Q: What does the starting design look like on its target, an XRE family transcriptional regulator from the Rhizobium/Agrobacterium group?

The target sequence is: MSKSLSSAEHEQLIRMITRKRHAAGYTQEYVSKAIGQHQSYMAKLETGQRRLDVVEYIAISKVIGFDPAAELQVLATQFDLASFRG

The binder, a nanobody of 120 residues, starts as: DVQLVESGGGLVQAGGSLGLSCAASGTISKHYIMGWYRQAPGKQREMVATSNIFGYTNYADSAKGRFTISRDNAKNTVYLQMNSLKPEDTAVYYCNYVDLSVDSRIKRYWGQGTQVTVSS

In silico complex, binder last:
Amino acid sequence: MSKSLSSAEHEQLIRMITRKRHAAGYTQEYVSKAIGQHQSYMAKLETGQRRLDVVEYIAISKVIGFDPAAELQVLATQFDLASFRG
Amino acid sequence: DVQLVESGGGLVQAGGSLGLSCAASGTISKHYIMGWYRQAPGKQREMVATSNIFGYTNYADSAKGRFTISRDNAKNTVYLQMNSLKPEDTAVYYCNYVDLSVDSRIKRYWGQGTQVTVSS
Repeated sequence: MSKSLSSAEHEQLIRMITRKRHAAGYTQEYVSKAIGQHQSYMAKLETGQRRLDVVEYIAISKVIGFDPAAELQVLATQFDLASFRG
Repeated sequence: DVQLVESGGGLVQAGGSLGLSCAASGTISKHYIMGWYRQAPGKQREMVATSNIFGYTNYADSAKGRFTISRDNAKNTVYLQMNSLKPEDTAVYYCNYVDLSVDSRIKRYWGQGTQVTVSS
């Protein structure tokens, strides 16, 4: 697995996305299909089984309706490089 | 805070049509979802249709093909066009606003509801 996929920082990103999807009332399947992915895409993402690139992140934000830049700023403020590196 | 004003409910014959509208006012967030939920007597409140500011919509299976949600972002207003109405669509319809602002300040607002009654 890549270092980022197993990181606390990746988990924080995924938890934020999960909260926004729940607040919007969208199913994992709906979001997956809306961004042109297989119906299981969001489920695998939300359980930590796959990476999320920046373009996919932006697509998800548009479907759900949250501000992708503002949420990244929050995550960046919380980011601990020393902890991430090991 | 956000205030929601619903209109358009009423009594209609089965097979008929009815339009609902909901205007949001107050402190409107840059990112939000508006939509419609309904609650029939003795049942849980259920989603009918939602729309986000980017135009993505979500419909309950019971609404697909018969109901259309639309929005006017300049007026912070959503509309629900309900066609081919059935007696089982009888319910109080509630406008819903979900603030998707940054961090943990996700907050939901509800209208007072408007009665829709479909007679056979």

A: The structures and outcomes here are all computed, with nothing measured in an assay. Numbering runs sequentially along each chain, without an antibody scheme.

In the binder's CDR1, H31 rests on target loop residues G65, F66 and D67, and I33 on target A24. In CDR2, N52 hydrogen-bonds to the backbone of target K62 and V63, with binder F54 and Y56 alongside, while binder T57 and N58 meet target Y30. CDR3 lies against the target helix carrying K20 and A23. This design is the current lead until another beats it.

Q: Assuming a design with I106V and R108M were built, would it beat the current lead at binding?

A: Probably not; it is predicted to fall short. In the lead, binder I106 leans on target K20 and A23, and binder R108 hydrogen-bonds to the A23 backbone. The variant cannot be placed reliably, so its contacts are unknown. Valine has less reach and methionine cannot donate that bond, so either might be responsible.

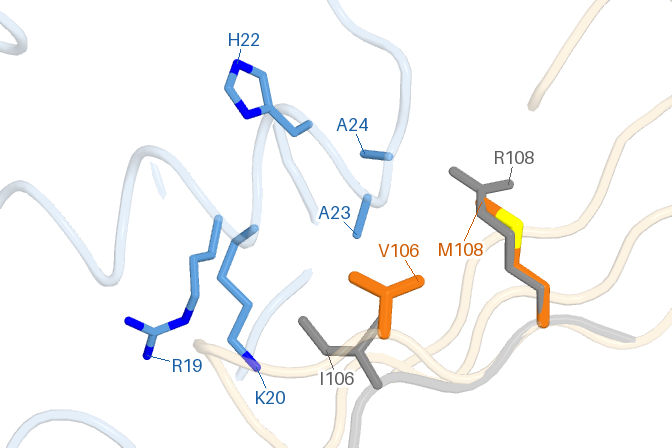
Binder changes I106V and R108M are laid onto the earlier pose near target K20 and A23, with old side chains gray, new ones orange and target residues blue. In every panel, a dashed line is a polar contact in that particular model; the text counts only contacts that most of the models share.

Q: Is Y56W with L100T neutral as far as binding goes?

A: No, it is predicted to be detrimental. Binder Y56 sits against target K62 and V63, while binder L100 touches target G65 and bonds through its backbone to target K20. No dependable binding position emerges for the variant. The larger ring may crowd its site, or the small polar threonine may cover too little.

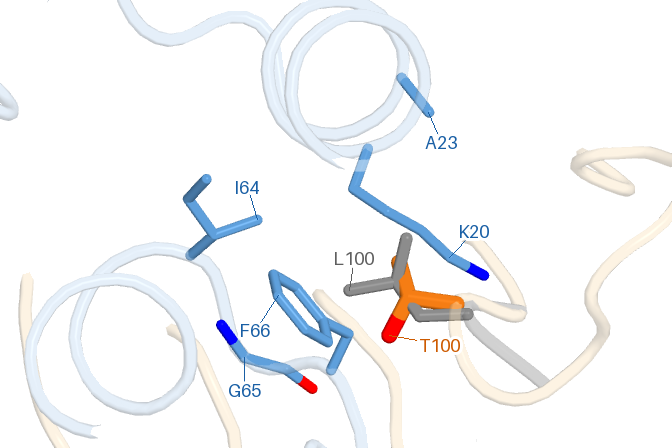
Binder change L100T is laid onto the earlier pose beside target K20, G65 and F66.

Q: Suppose L100M were present. Would this become a poorer binder?

A: No, a better one by prediction, and it becomes the current lead. Binder M100 keeps the backbone bond to target K20 and the contact with G65, and now also nestles against K20. Nearby, binder V102 gains target E71. The longer, flexible methionine plausibly suits the hydrocarbon stretch of the lysine.

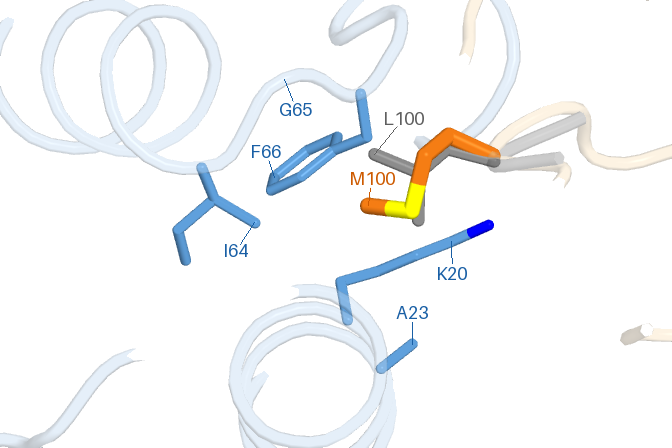
Binder change L100M is shown with target K20, G65 and F66.

Q: Tighter or looser binding after Y56F and N58Q?

A: Tighter, as modelled, and both are carried forward. Without its hydroxyl, the binder's ring at 56 trades target K62 for Y30 and A34 while keeping V63, a largely nonpolar patch that should suit phenylalanine. Binder Q58 touches target Y26 and Y30 just as asparagine does, and binder M100 gains target F66. This design cannot divide the credit between its changes.

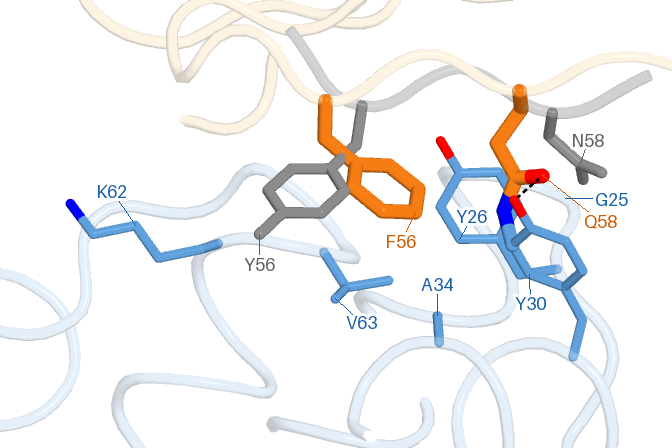
Binder changes Y56F and N58Q appear among target Y26, Y30, A34, K62 and V63.

Q: How would you rate F56W as a change to binding?

A: Very harmful, according to the prediction. Binder F56 fits against target Y30, A34 and V63, whereas the tryptophan design has no trustworthy placement. The likely inference is that this patch takes a single ring, as in phenylalanine or tyrosine, more readily than a fused pair.

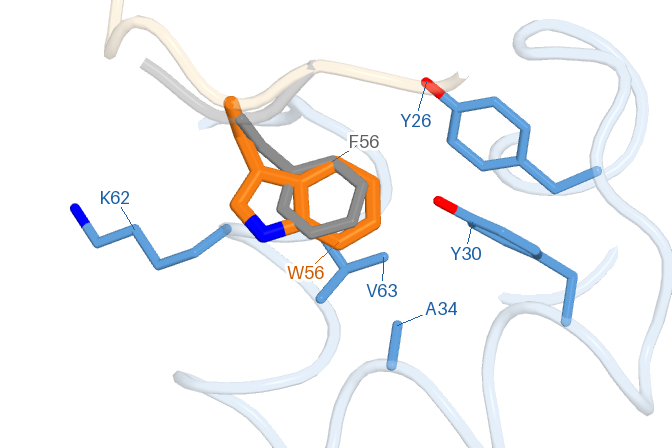
Binder change F56W is laid onto the earlier pose near target Y30, A34 and V63.

Q: If a D103S design were built, would it outdo the current lead?

A: Probably not; they are predicted to be even, so D103 stays. This CDR3 aspartate has no consistent contact with the target, and serine only grazes target R19. There seems to be little to gain or lose at this fringe.

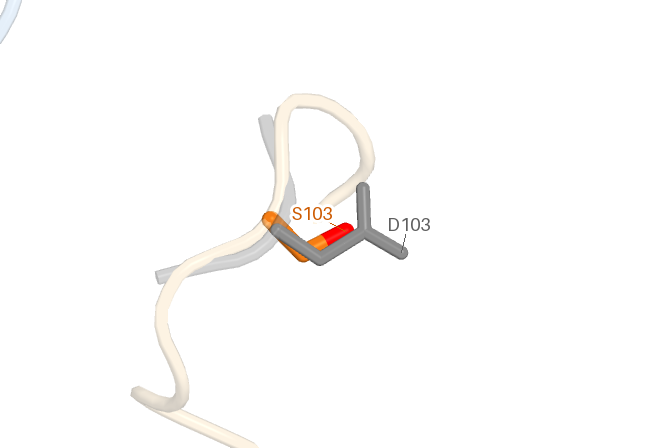
Binder change D103S is shown with no target residue close enough to draw.

Q: Are I106W and R108G together neutral for binding?

A: No, they are computed to be strongly detrimental. In the current lead, binder I106 touches target A23 and binder R108 bonds to its backbone. How the variant sits is uncertain. Glycine removes the bonding side chain and tryptophan adds bulk beside the target helix, but their effects cannot be separated.

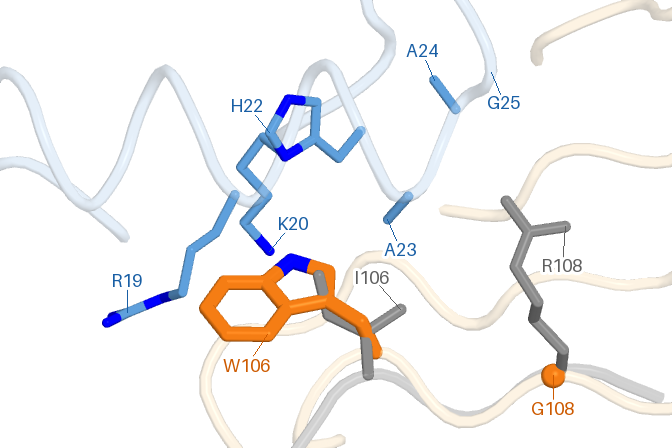
Binder changes I106W and R108G appear near target R19, K20, H22 and A23.

Q: Suppose H31F and T50L were present. Would the design bind more poorly?

A: No, it is expected to bind better, and it becomes the current lead. Binder H31, by now touching only target D67, gives way to a phenylalanine spanning G65, F66 and D67. Binder L50 exchanges threonine's hydrogen bond to target Y26 for close contact with G25 and Y26.

New hydrogen bonds also join the binder's F56 backbone to target Y26, and binder Q58 to the backbone of target G25 and T27. Added nonpolar surface may seat the binder better on both loops, though neither change is tested alone.

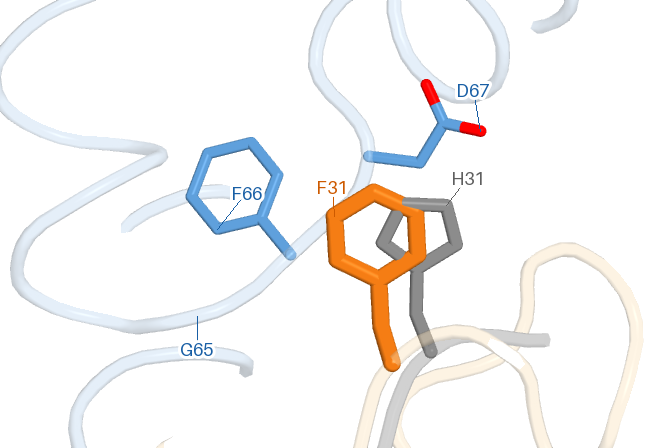
Binder change H31F is shown against target G65, F66 and D67.

Q: Is binding tighter or looser after I33T?

A: Tighter, the prediction says, so T33 joins the current lead. Both side chains touch target A24, and binder M100 regains a contact with target F66 that the previous design lacks. The smaller residue may let its neighbours settle, but the contacts at 33 do not themselves explain the gain.

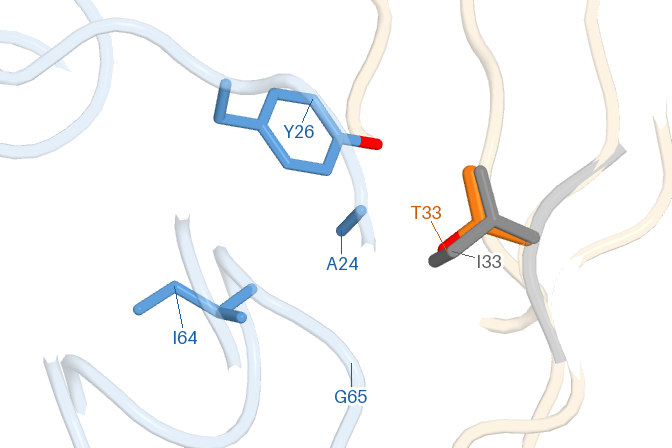
Binder change I33T is shown with target A24, Y26, I64 and G65.

Q: How does Q58N rate as a change to binding?

A: Most likely very harmful, going by the prediction. Binder Q58 hydrogen-bonds to target T27 and to the backbone of G25 and T27, and lies against Y26 and Y30. Asparagine keeps only the G25 bond and Y26 contact, and binder L50 loses target Y26. The amide is the same but the chain is a carbon shorter, so reach appears to matter in this setting.

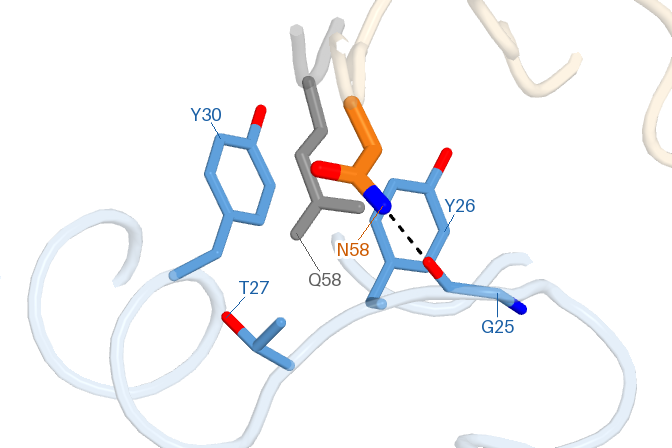
Binder change Q58N appears beside target G25, Y26, T27 and Y30.

Q: Assuming a design with T57M and Q58L were built, would it beat the current lead?

A: Probably not; they come out even in predicted binding, and neither change is kept. Binder 57 bonds to target Y30 through its backbone either way. Binder L58 loses glutamine's hydrogen bonds but still reaches target Y26 and Y30, while binder F31 gains target G65 and binder F56 gains target Y30. Nonpolar contact may offset the missing bonds.

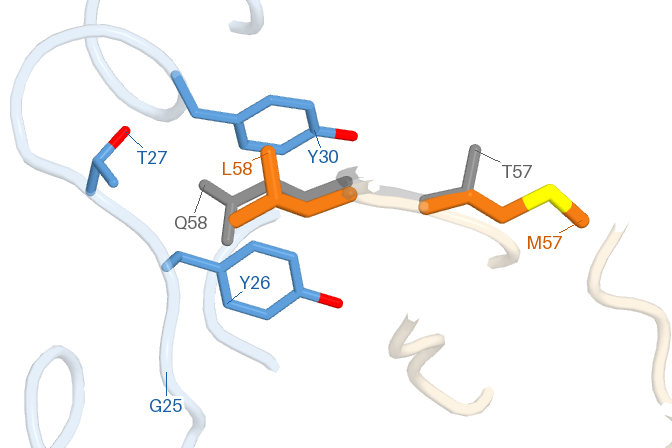
Binder changes Q58L and T57M appear beside target Y26, T27 and Y30.

Q: Is Q58H with M100L neutral as far as binding goes?

A: No, the pair is modelled as detrimental. Binder H58 stays against target Y26 and Y30 but lacks glutamine's hydrogen bonds. Binder L100 keeps methionine's partners, target K20, A24, G65 and F66. The contacts point toward 58, yet leucine trails methionine in the earlier comparison at 100, so both may contribute.

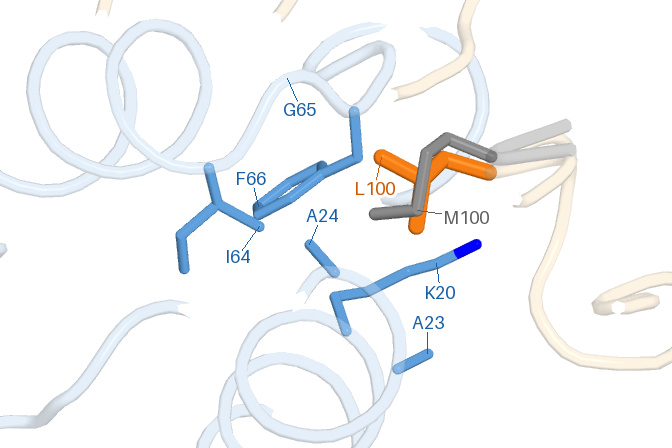
Binder change M100L is shown among target K20, A24, G65 and F66.

Q: With L50W present, would this be a poorer binder?

A: Yes, a far poorer one by prediction. Binder L50 sits snugly on target G25 and Y26, whereas tryptophan only brushes those residues and A24. A larger side chain making less contact suggests that it cannot fit against this turn of the target.

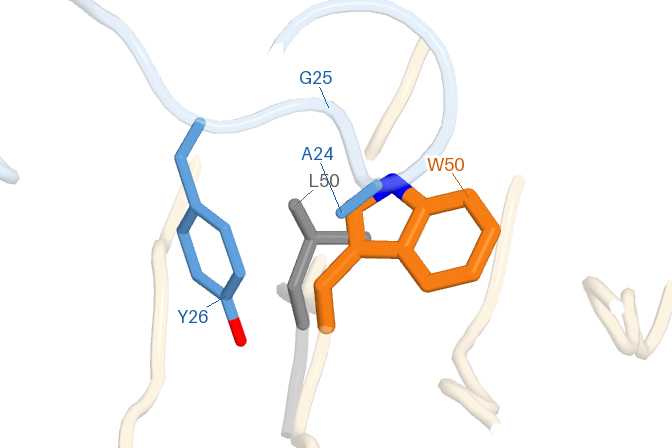
Binder change L50W is shown near target A24, G25 and Y26.

Q: Tighter or looser with T57W?

A: Looser, as computed. The binder's backbone bond from 57 to target Y30 is present with either residue, so the contacts leave this loss unexplained.

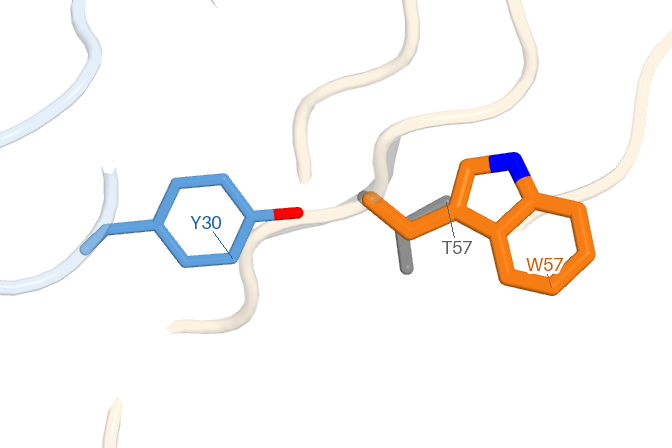
Binder change T57W is shown beside target Y30.

Q: How would you rate F31G together with T57D?

A: Harmful to predicted binding. Binder F31 covers target F66 and D67, while glycine merely skims target G65. Binder D57 keeps the backbone bond to target Y30. Losing the ring is a plausible cause, though a cost from the new charge cannot be excluded.

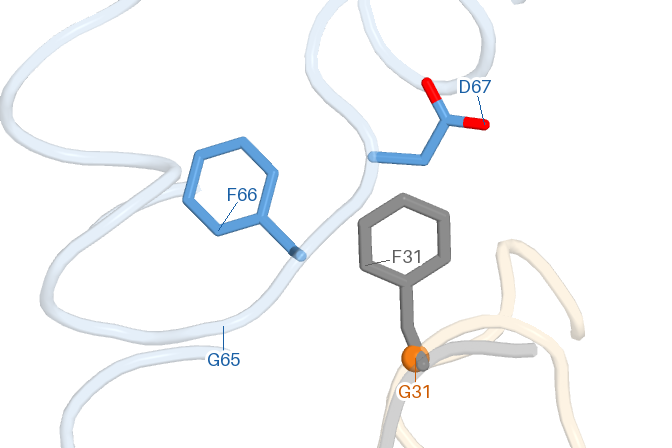
Binder change F31G appears against target G65, F66 and D67.

Q: Would a V102A design, if built, bind better than the current lead?

A: Probably not; the prediction has them level, and V102 stays. Both binder side chains touch target A70 and E71, so a methyl group seems enough at this spot on the helix.

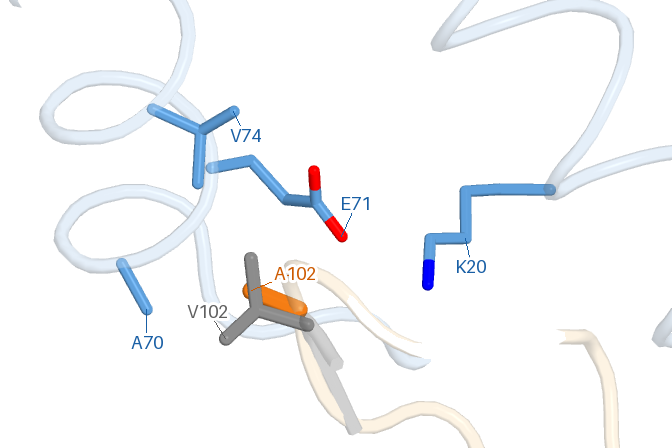
Binder change V102A is shown with target K20, A70, E71 and V74.

Q: Is the combination of L50K and N52D neutral for binding?

A: No, it is predicted to be severely detrimental. Binder L50 rests on target G25 and Y26. Binder N52 bonds to the backbone of target K62 and V63, touches G65, and bonds through its own backbone to Y26. The variant finds no reliable position.

Aspartate lacks the amide that can donate hydrogen bonds to backbone carbonyls, and lysine brings a charge into a close-packed spot. Either could account for the drop.

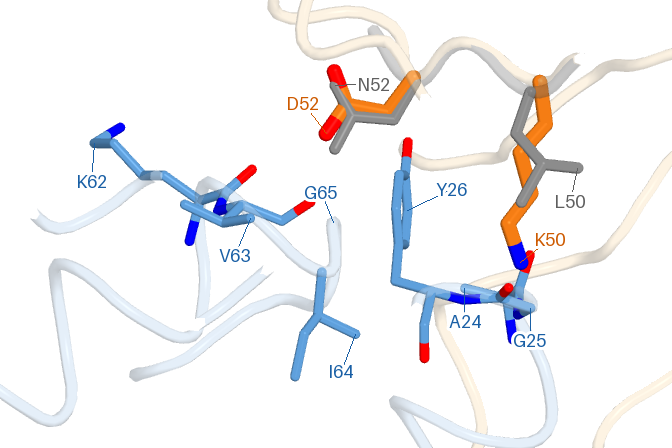
Binder changes N52D and L50K are laid onto the earlier pose near target G25, Y26, K62 and V63.

Q: Suppose M100S were present. Would binding suffer?

A: Yes, a poorer binder is expected. Binder M100 spans target K20, A24, G65 and F66. Serine keeps only F66 and loses the backbone bond to K20. Binder F31 gains target G65 and binder I106 gains target R19, but these apparently cannot replace a long nonpolar side chain between helix and loop.

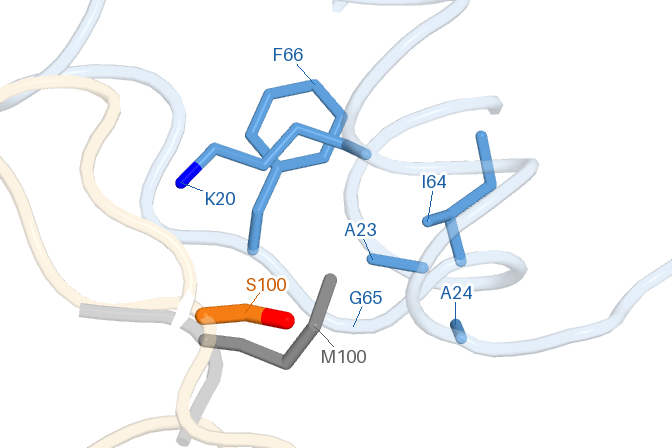
Binder change M100S is shown among target K20, A24, G65 and F66.

Q: Which design is best overall?

A: The one carrying H31F, I33T, T50L, Y56F, N58Q and L100M. It is predicted to bind far better than the start, and its interface is modelled with confidence.

Its sequence is: DVQLVESGGGLVQAGGSLGLSCAASGTISKFYTMGWYRQAPGKQREMVALSNIFGFTQYADSAKGRFTISRDNAKNTVYLQMNSLKPEDTAVYYCNYVDMSVDSRIKRYWGQGTQVTVSS

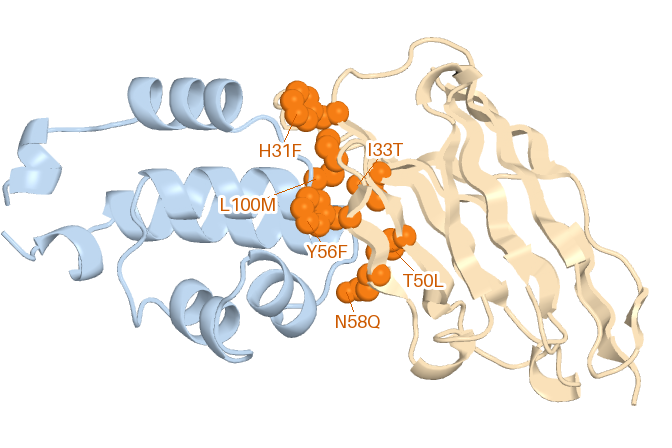
The whole final complex has the target in pale blue and the binder in pale orange, with side chains that differ from the start as orange spheres.

Q: What does this target want from a binder?

A: The predictions favor well-sized nonpolar side chains around hydrogen bonds to the target's backbone. At binder 100, they prefer methionine to leucine or serine for bridging target K20 and A24 to G65 and F66. At binder 58, they favor glutamine's reach across target G25 to Y30, although leucine holds level when paired with M57. At binder 33, threonine does better than isoleucine against target A24.

The favored design also has phenylalanine at 31 and 56 and leucine at 50, each introduced alongside another change. It retains binder N52 and R108 as partners for the target's backbone, and I106 against target A23, though these are only ever changed in pairs. Binder F54, V98 and S101 make contacts but remain untested, while 102 and 103 tolerate the smaller residues tried.

The predictions argue against tryptophan at binder 50, 56 or 57, and against shortening 58 to asparagine or 100 to serine. Less certainly, they also discourage stripping the ring from 31 or placing charges at 50 and 52.